Client: My target is the THEM6-like protein of Ruditapes philippinarum, possibly one domain of it: MHGFSVGGEREGFLCLPTDTDFNLLLTERCLLRECDFALLKFWTENYVYDALSSRKAELLQSGRYTCFKYPIRVFEGFDIVTKISFIDEKSFYVTQSILRNADKCLCATVLSVHQIVGTKMSTLLGSKSTTLNKSEFENVVITFQEFHSDYFKQVKDSWKGV

The starting design is an 88-residue minibinder: MPRWIRYHLRRRQFLREVQRLVRSYRAYSEREAIRIGVAIAQRFFPELPRRRIERTVRRTFRRHFRRDDPAGFLRFLLIVFILLSRFA

The predicted pose of the binder on its target:
Amino acid sequence: MHGFSVGGEREGFLCLPTDTDFNLLLTERCLLRECDFALLKFWTENYVYDALSSRKAELLQSGRYTCFKYPIRVFEGFDIVTKISFIDEKSFYVTQSILRNADKCLCATVLSVHQIVGTKMSTLLGSKSTTLNKSEFENVVITFQEFHSDYFKQVKDSWKGV
Amino acid sequence: MPRWIRYHLRRRQFLREVQRLVRSYRAYSEREAIRIGVAIAQRFFPELPRRRIERTVRRTFRRHFRRDDPAGFLRFLLIVFILLSRFA
């Protein structure tokens, strides 16, 4: 299982009135719903679900960080570009970039962590898992990984002190 | 109507219907889940041959329906939609 797109996989969307709040802006809930669909399509079309199924394994989304910068208005088109930004033995780290079609503005980003349950990443990907490029973005994702792994424990420890 | 707009509108209608079906989900047998999957897929892809729809639904069930719960059923139906959309 290999051949992930280097530039990510693009899915087009249109903001409709039912996707907006009373200000006619795309809601976070609706955007995240579309991001979830884009992820499902990504896992399906790249045969990740097939590989997981053959090993009786599953994906579990263990975390998500969303950053919203610019609004998307009713009737505006946008693309969600889905890309694997980092892989370790437990998880895929996926970045989704939300680009407004009219001006190519990066309006939002979503970084999500997808934990493999029931197998190891090396088993799932085999010897052909080496096509991902390392970059400055990888360092940002590693910083997030460290935050993510410690955050829940720190909250739990804080709660015990209440 | 441009093809990408038709796809987008079909997907939204499909998601709405599937969410309705999942709310009434009960533990379906393989035969029942496949029958329901074929019925909804035929409704949303009337242009595709029934044989293609049936093959896609059966293969998707056997490969990807692991958990007998509402979320598993939803994922199964959405994968069917994704795969059939490639032919439409």

What is the site like?

Consultant: It combines a strand carrying target Gly12, Phe13 and Leu14 with a helical surface including Phe37, Leu40, Thr44 and Tyr49. The target's charged groups there include Asp19, Arg33, Glu34, Lys41 and Asp50. The binder faces it with helices 1, 3 and 4. All structures and outcomes here are computed, not measured.

Client: What does the first trial, Leu83His, do?

Consultant: Binder Leu83, in helix 4, rests against target Thr44. The substitution is predicted to weaken binding. Histidine only grazes that threonine, so its polar ring probably fits less well than leucine.

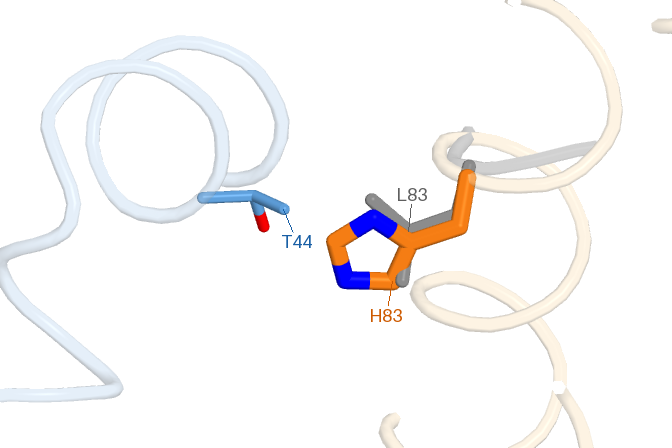
Leu83His beside target Thr44, with the old side chain gray, the new one orange and the target blue. These views use one predicted model apiece and draw its polar contacts as dashes; a bond that most other predictions lack is treated as absent in the text.

Client: What about Leu78Ile with Ile82Val?

Consultant: Both helix 4 residues touch target Leu40, and Ile82 also meets target Phe37, Lys41 and Thr44. Predicted affinity falls sharply. No reliable pose emerges, so the new contacts are unknown. Reshaping this hydrophobic face may spoil its fit, but neither substitution can be blamed alone.

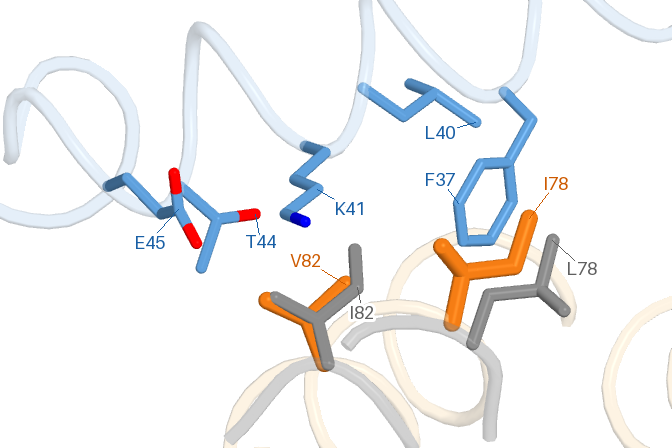
Leu78Ile and Ile82Val with target Phe37, Leu40, Lys41 and Thr44.

Client: And Val18Ala?

Consultant: Binder Val18, in helix 1, has no lasting contact with the target. Predicted affinity rises, and Ala18 joins the parent sequence, the best design so far, on which each trial builds and against which it is judged. Alanine makes no lasting contact either. Binder Arg75 gains packing against target Tyr49, but the cause of the improvement is unclear.

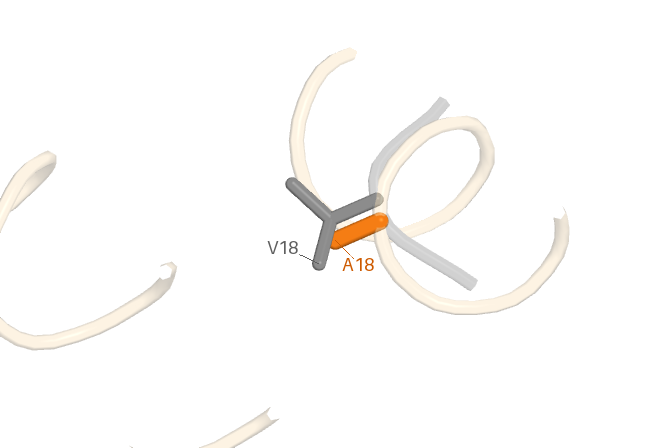
Val18Ala, with no target residue close enough to draw.

Client: How do Arg12Lys and Leu78Ile fare together?

Consultant: Binder Arg12, in helix 1, touches target Leu16, hydrogen-bonds to target Thr18 and pairs with target Asp19, while Leu78 meets target Leu40. The pair is predicted to impair binding. Lysine adds a salt bridge to target Glu34 but loses the hydrogen bond, and isoleucine adds target Phe37. Arginine's broader hydrogen-bonding group may suit this spot, though the two effects cannot be separated.

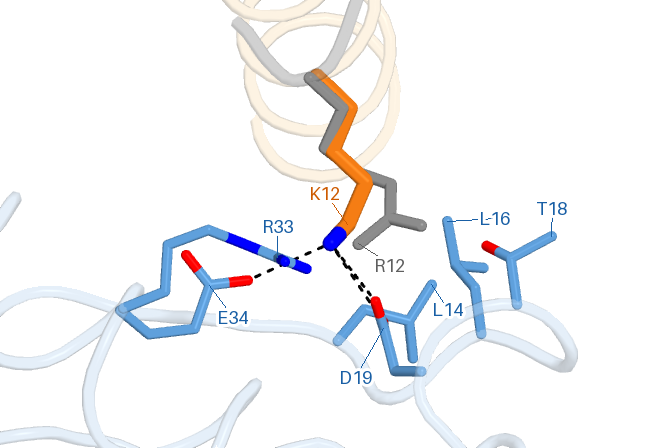
Arg12Lys among target Leu16, Thr18, Asp19, Arg33 and Glu34.

Client: What happens with Phe81Glu?

Consultant: Binder Phe81, in helix 4, lies against target Phe37. Predicted affinity decreases greatly. Glutamate hardly reaches the ring, and a charge is probably a poor replacement for aromatic packing.

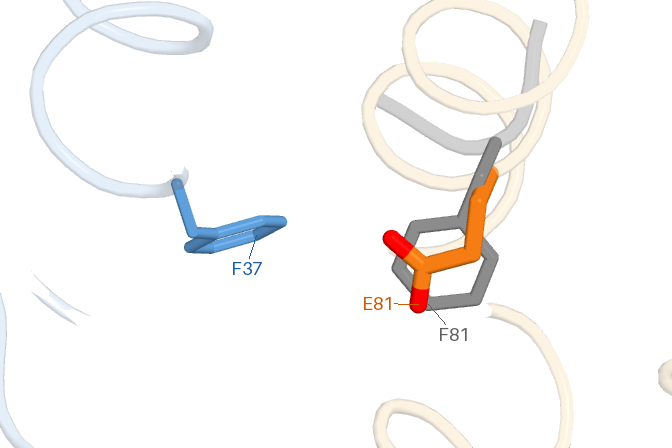
Phe81Glu beside target Phe37.

Client: And Arg67Lys with Arg86Pro?

Consultant: Binder Arg67, in a loop, brushes target Glu58, and Arg86, in helix 4, brushes target Glu45. This design is predicted to bind far more weakly. Neither replacement holds a target contact. Proline may disrupt the end of the helix, though this trial does not isolate it.

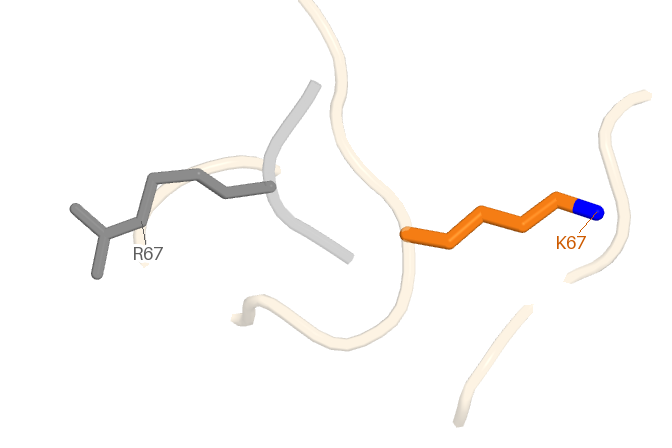
Arg67Lys, with the old binder laid onto the new pose and no target residue in range.

Client: What does Val57Ala do?

Consultant: Binder Val57, in helix 3, has no regular partner on the target. Predicted affinity is about the same. Alanine finds no partner either, which may be why, and the parent sequence keeps valine.

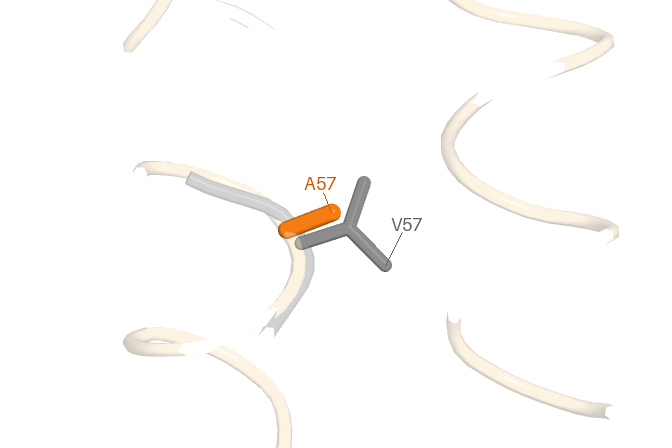
Val57Ala, with no target residue nearby.

Client: How about Arg11Asp with Arg67Gln?

Consultant: Binder Arg11, in helix 1, lies against target Phe13 and Phe37 and forms a salt bridge with target Glu34; Arg67 skims target Glu58. The pair is predicted to weaken binding greatly. Aspartate pairs with target Lys41 but loses target Phe13 and Glu34, while glutamine holds no contact. Losing the long, positive side chain at position 11 is a plausible cause, though unproven.

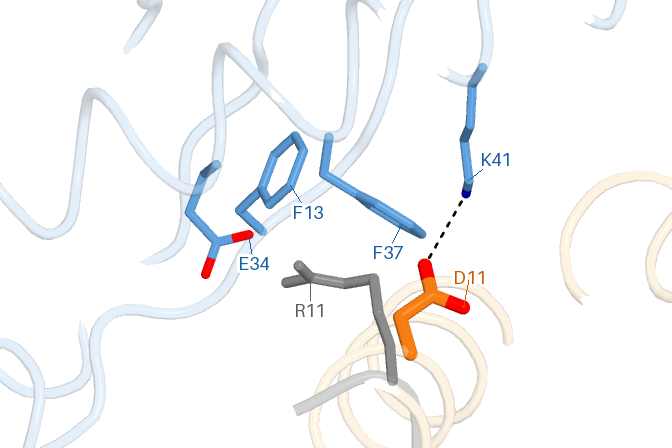
Arg11Asp with target Phe13, Glu34, Phe37 and Lys41.

Client: And Arg66Met?

Consultant: Binder Arg66, in the loop, leans on target Lys56. Predicted binding is essentially unchanged. Methionine keeps that contact, suggesting it needs no charge. The substitution is not carried forward.

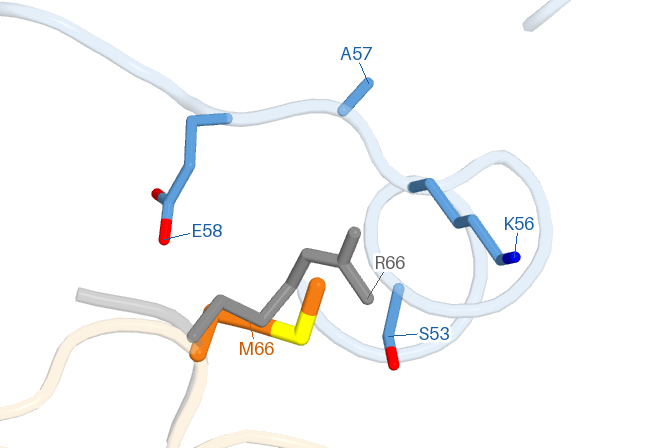
Arg66Met near target Ser53, Lys56, Ala57 and Glu58.

Client: What comes of Leu83Ser?

Consultant: This again replaces the binder leucine touching target Thr44. Predicted affinity falls steeply. Serine loses the contact, and together with the histidine result this suggests a need for nonpolar bulk here.

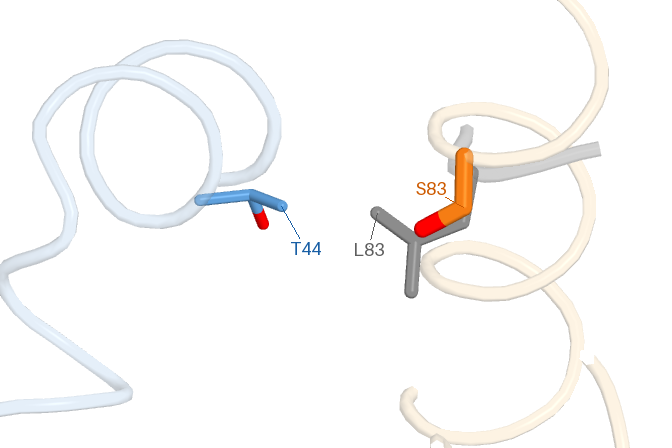
Leu83Ser beside target Thr44.

Client: What about His8Asn?

Consultant: In the parent sequence, His8 in helix 1 touches target Gly12 and Phe13 and hydrogen-bonds to that glycine's backbone. The substitution is predicted to strengthen binding and is kept. Asparagine retains the hydrogen bond and the phenylalanine contact, so its smaller amide may sit more comfortably against the strand.

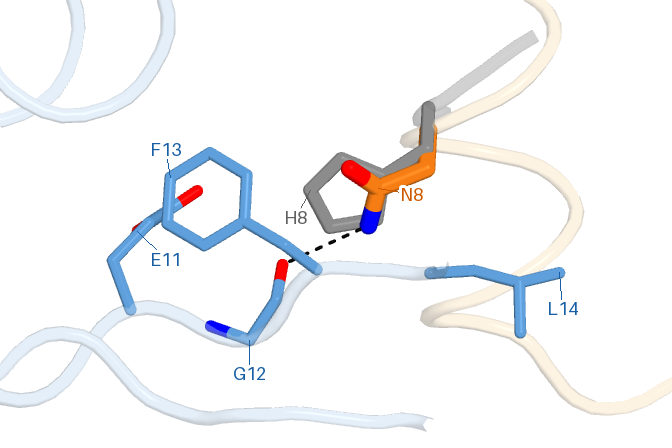
His8Asn with target Glu11, Gly12, Phe13 and Leu14.

Client: And Trp4Thr?

Consultant: Binder Trp4, early in helix 1, covers target Phe13 and Leu14. Predicted affinity decreases. Threonine holds neither contact, probably because it is too small to span this hydrophobic patch.

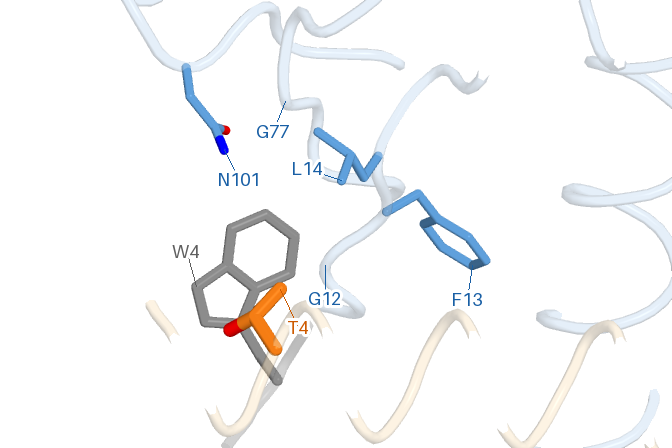
Trp4Thr near target Gly12, Phe13 and Leu14.

Client: How does Arg67Phe fare?

Consultant: This loop arginine only grazes target Glu58. Predicted affinity holds about level, and the parent sequence stays. Phenylalanine settles against the glutamate, but the added packing apparently brings no net benefit.

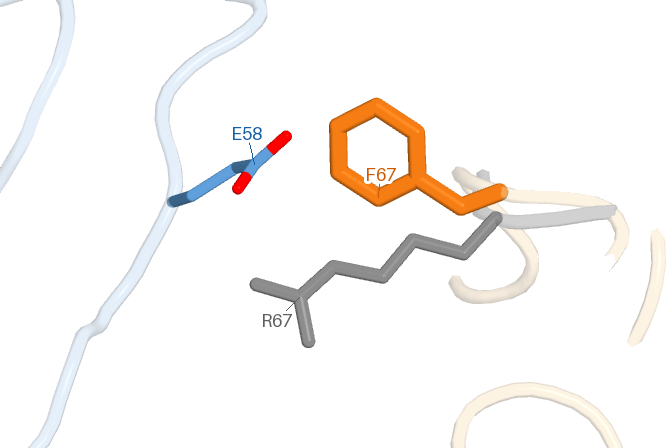
Arg67Phe beside target Glu58.

Client: What about Leu15Glu with His64Tyr?

Consultant: Binder Leu15, in helix 1, touches target Arg33. Binder His64, in helix 3, meets target Tyr49 and Asp50, hydrogen-bonding to the latter. The design is predicted to bind more tightly, so both enter the parent sequence. Tyrosine keeps histidine's contacts, while Glu15 loses the packing and sits near the like charge of target Glu34. The larger ring might fit better, but the contacts do not explain the gain, and neither substitution earns the credit alone.

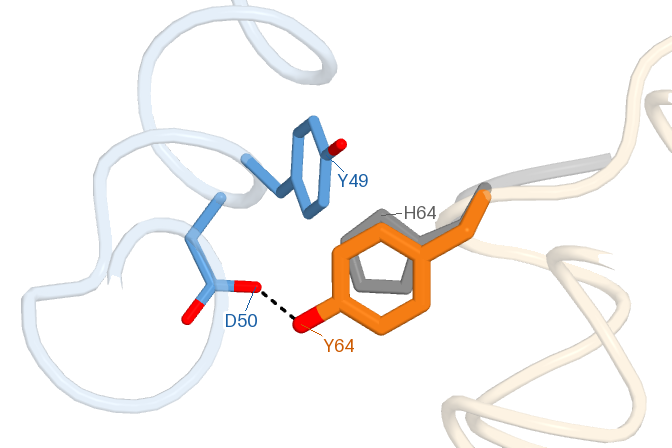
His64Tyr with target Tyr49 and Asp50.

Client: And Gly72Glu?

Consultant: Binder Gly72, in helix 4, makes no persistent target contact. Predicted binding hardly changes, so glycine stays. Glutamate also finds no partner, and although binder Ile82 picks up target Thr44, that seems to matter little.

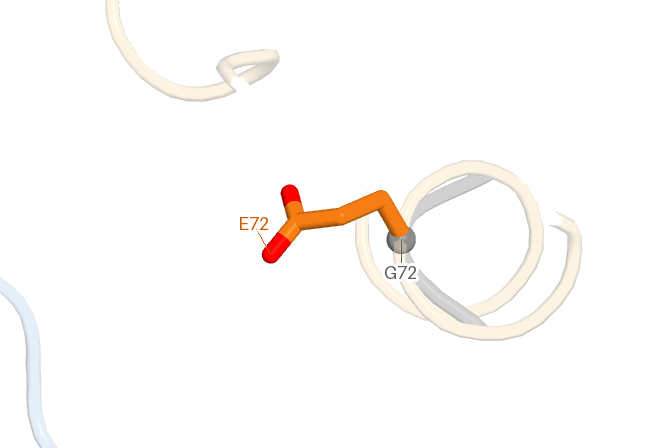
Gly72Glu, with no target residue in range.

Client: What if Phe65Ala accompanies Gly72Glu?

Consultant: Binder Phe65, in the loop, lacks a stable target contact, as does Gly72. Predicted affinity stays about the same, and neither is kept. Both replacements remain unengaged, which probably explains it.

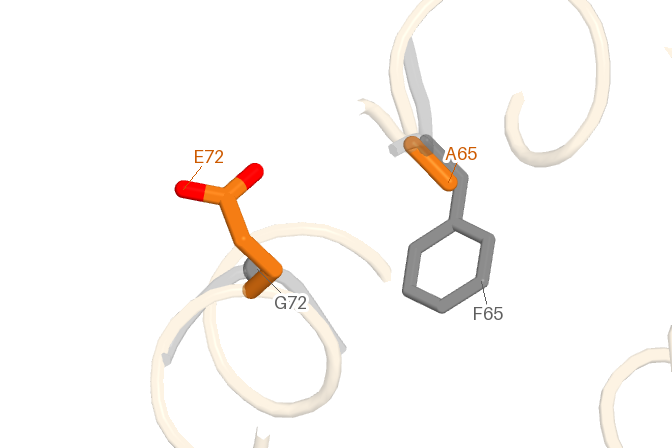
Phe65Ala and Gly72Glu, with no target residue nearby.

Client: And Ala27Gly with Phe65Ala?

Consultant: Neither binder loop residue consistently touches the target. Predicted binding is comparable to that of the parent sequence, which stands. The smaller residues make no lasting contact, and any added flexibility seems tolerated.

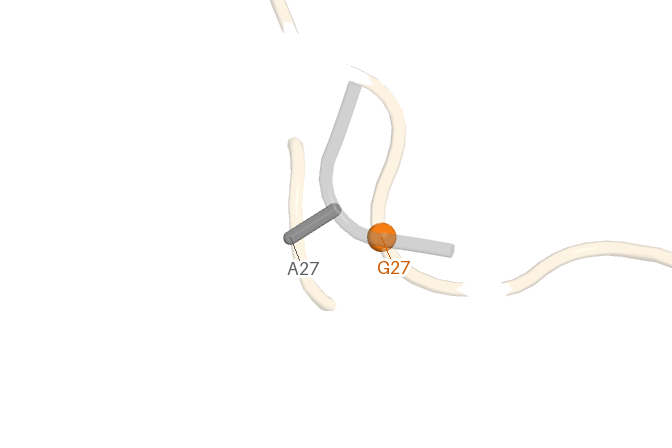
Ala27Gly, with no target residue close enough to show.

Client: What does Phe65Ala do alone?

Consultant: It removes the same loop ring, which has no firm target partner. Predicted affinity is essentially unchanged, and it is not adopted. Alanine has no partner either, so the ring appears dispensable to the interface.

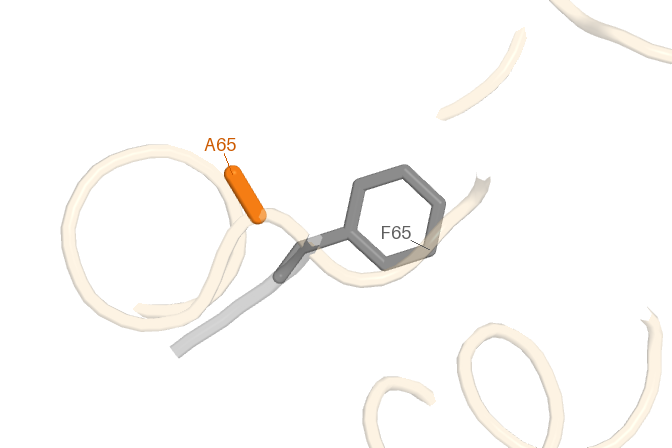
Phe65Ala, with no target residue in range.

Client: Which design is best overall?

Consultant: The one carrying His8Asn, Leu15Glu, Val18Ala and His64Tyr. It is predicted to bind far more tightly than the start, with a confidently modelled interface: MPRWIRYNLRRRQFEREAQRLVRSYRAYSEREAIRIGVAIAQRFFPELPRRRIERTVRRTFRRYFRRDDPAGFLRFLLIVFILLSRFA

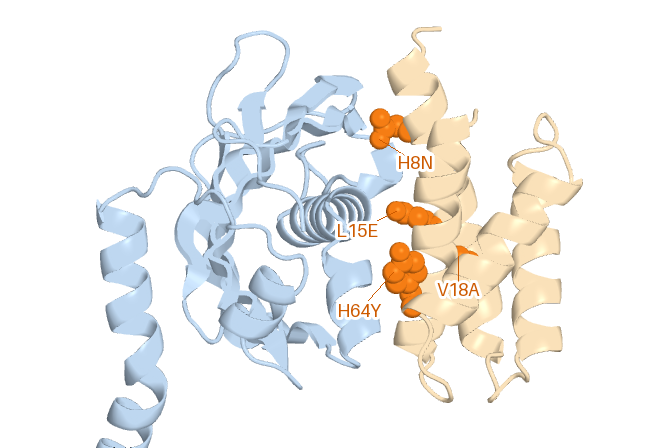
The final complex, with the target pale blue, the binder pale orange and side chains that differ from the start as orange spheres.

Client: So what does this target want from a binder?

Consultant: The predictions favor a nonpolar face on helix 4, with binder Leu78, Ile79, Ile82 and Leu83 covering target Phe37, Leu40, Thr44 and Tyr49. They also favor keeping Phe81, although its contact is not a steady one in the final model.

On helix 1, they favor a large aromatic at position 4 over target Phe13 and Leu14, and a compact hydrogen-bonding residue at 8 for the backbone of target Gly12. Arginines at 11 and 12 suit the acidic patch of target Asp19 and Glu34, though that evidence comes from paired substitutions. On helix 3, binder Arg63 and Tyr64 engage target Asp50, with the tyrosine also against target Tyr49. Tyr64 is supported only together with Glu15, and Ala18 is favored without a direct contact.

Binder positions 57, 65, 66, 67 and 72 tolerate the single substitutions tried, without predicted gain. The predictions argue against polar or charged residues at 81 and 83 and a small residue at 4, and, less certainly, against shortening Ile82, reversing the charge at 11 or putting proline in helix 4.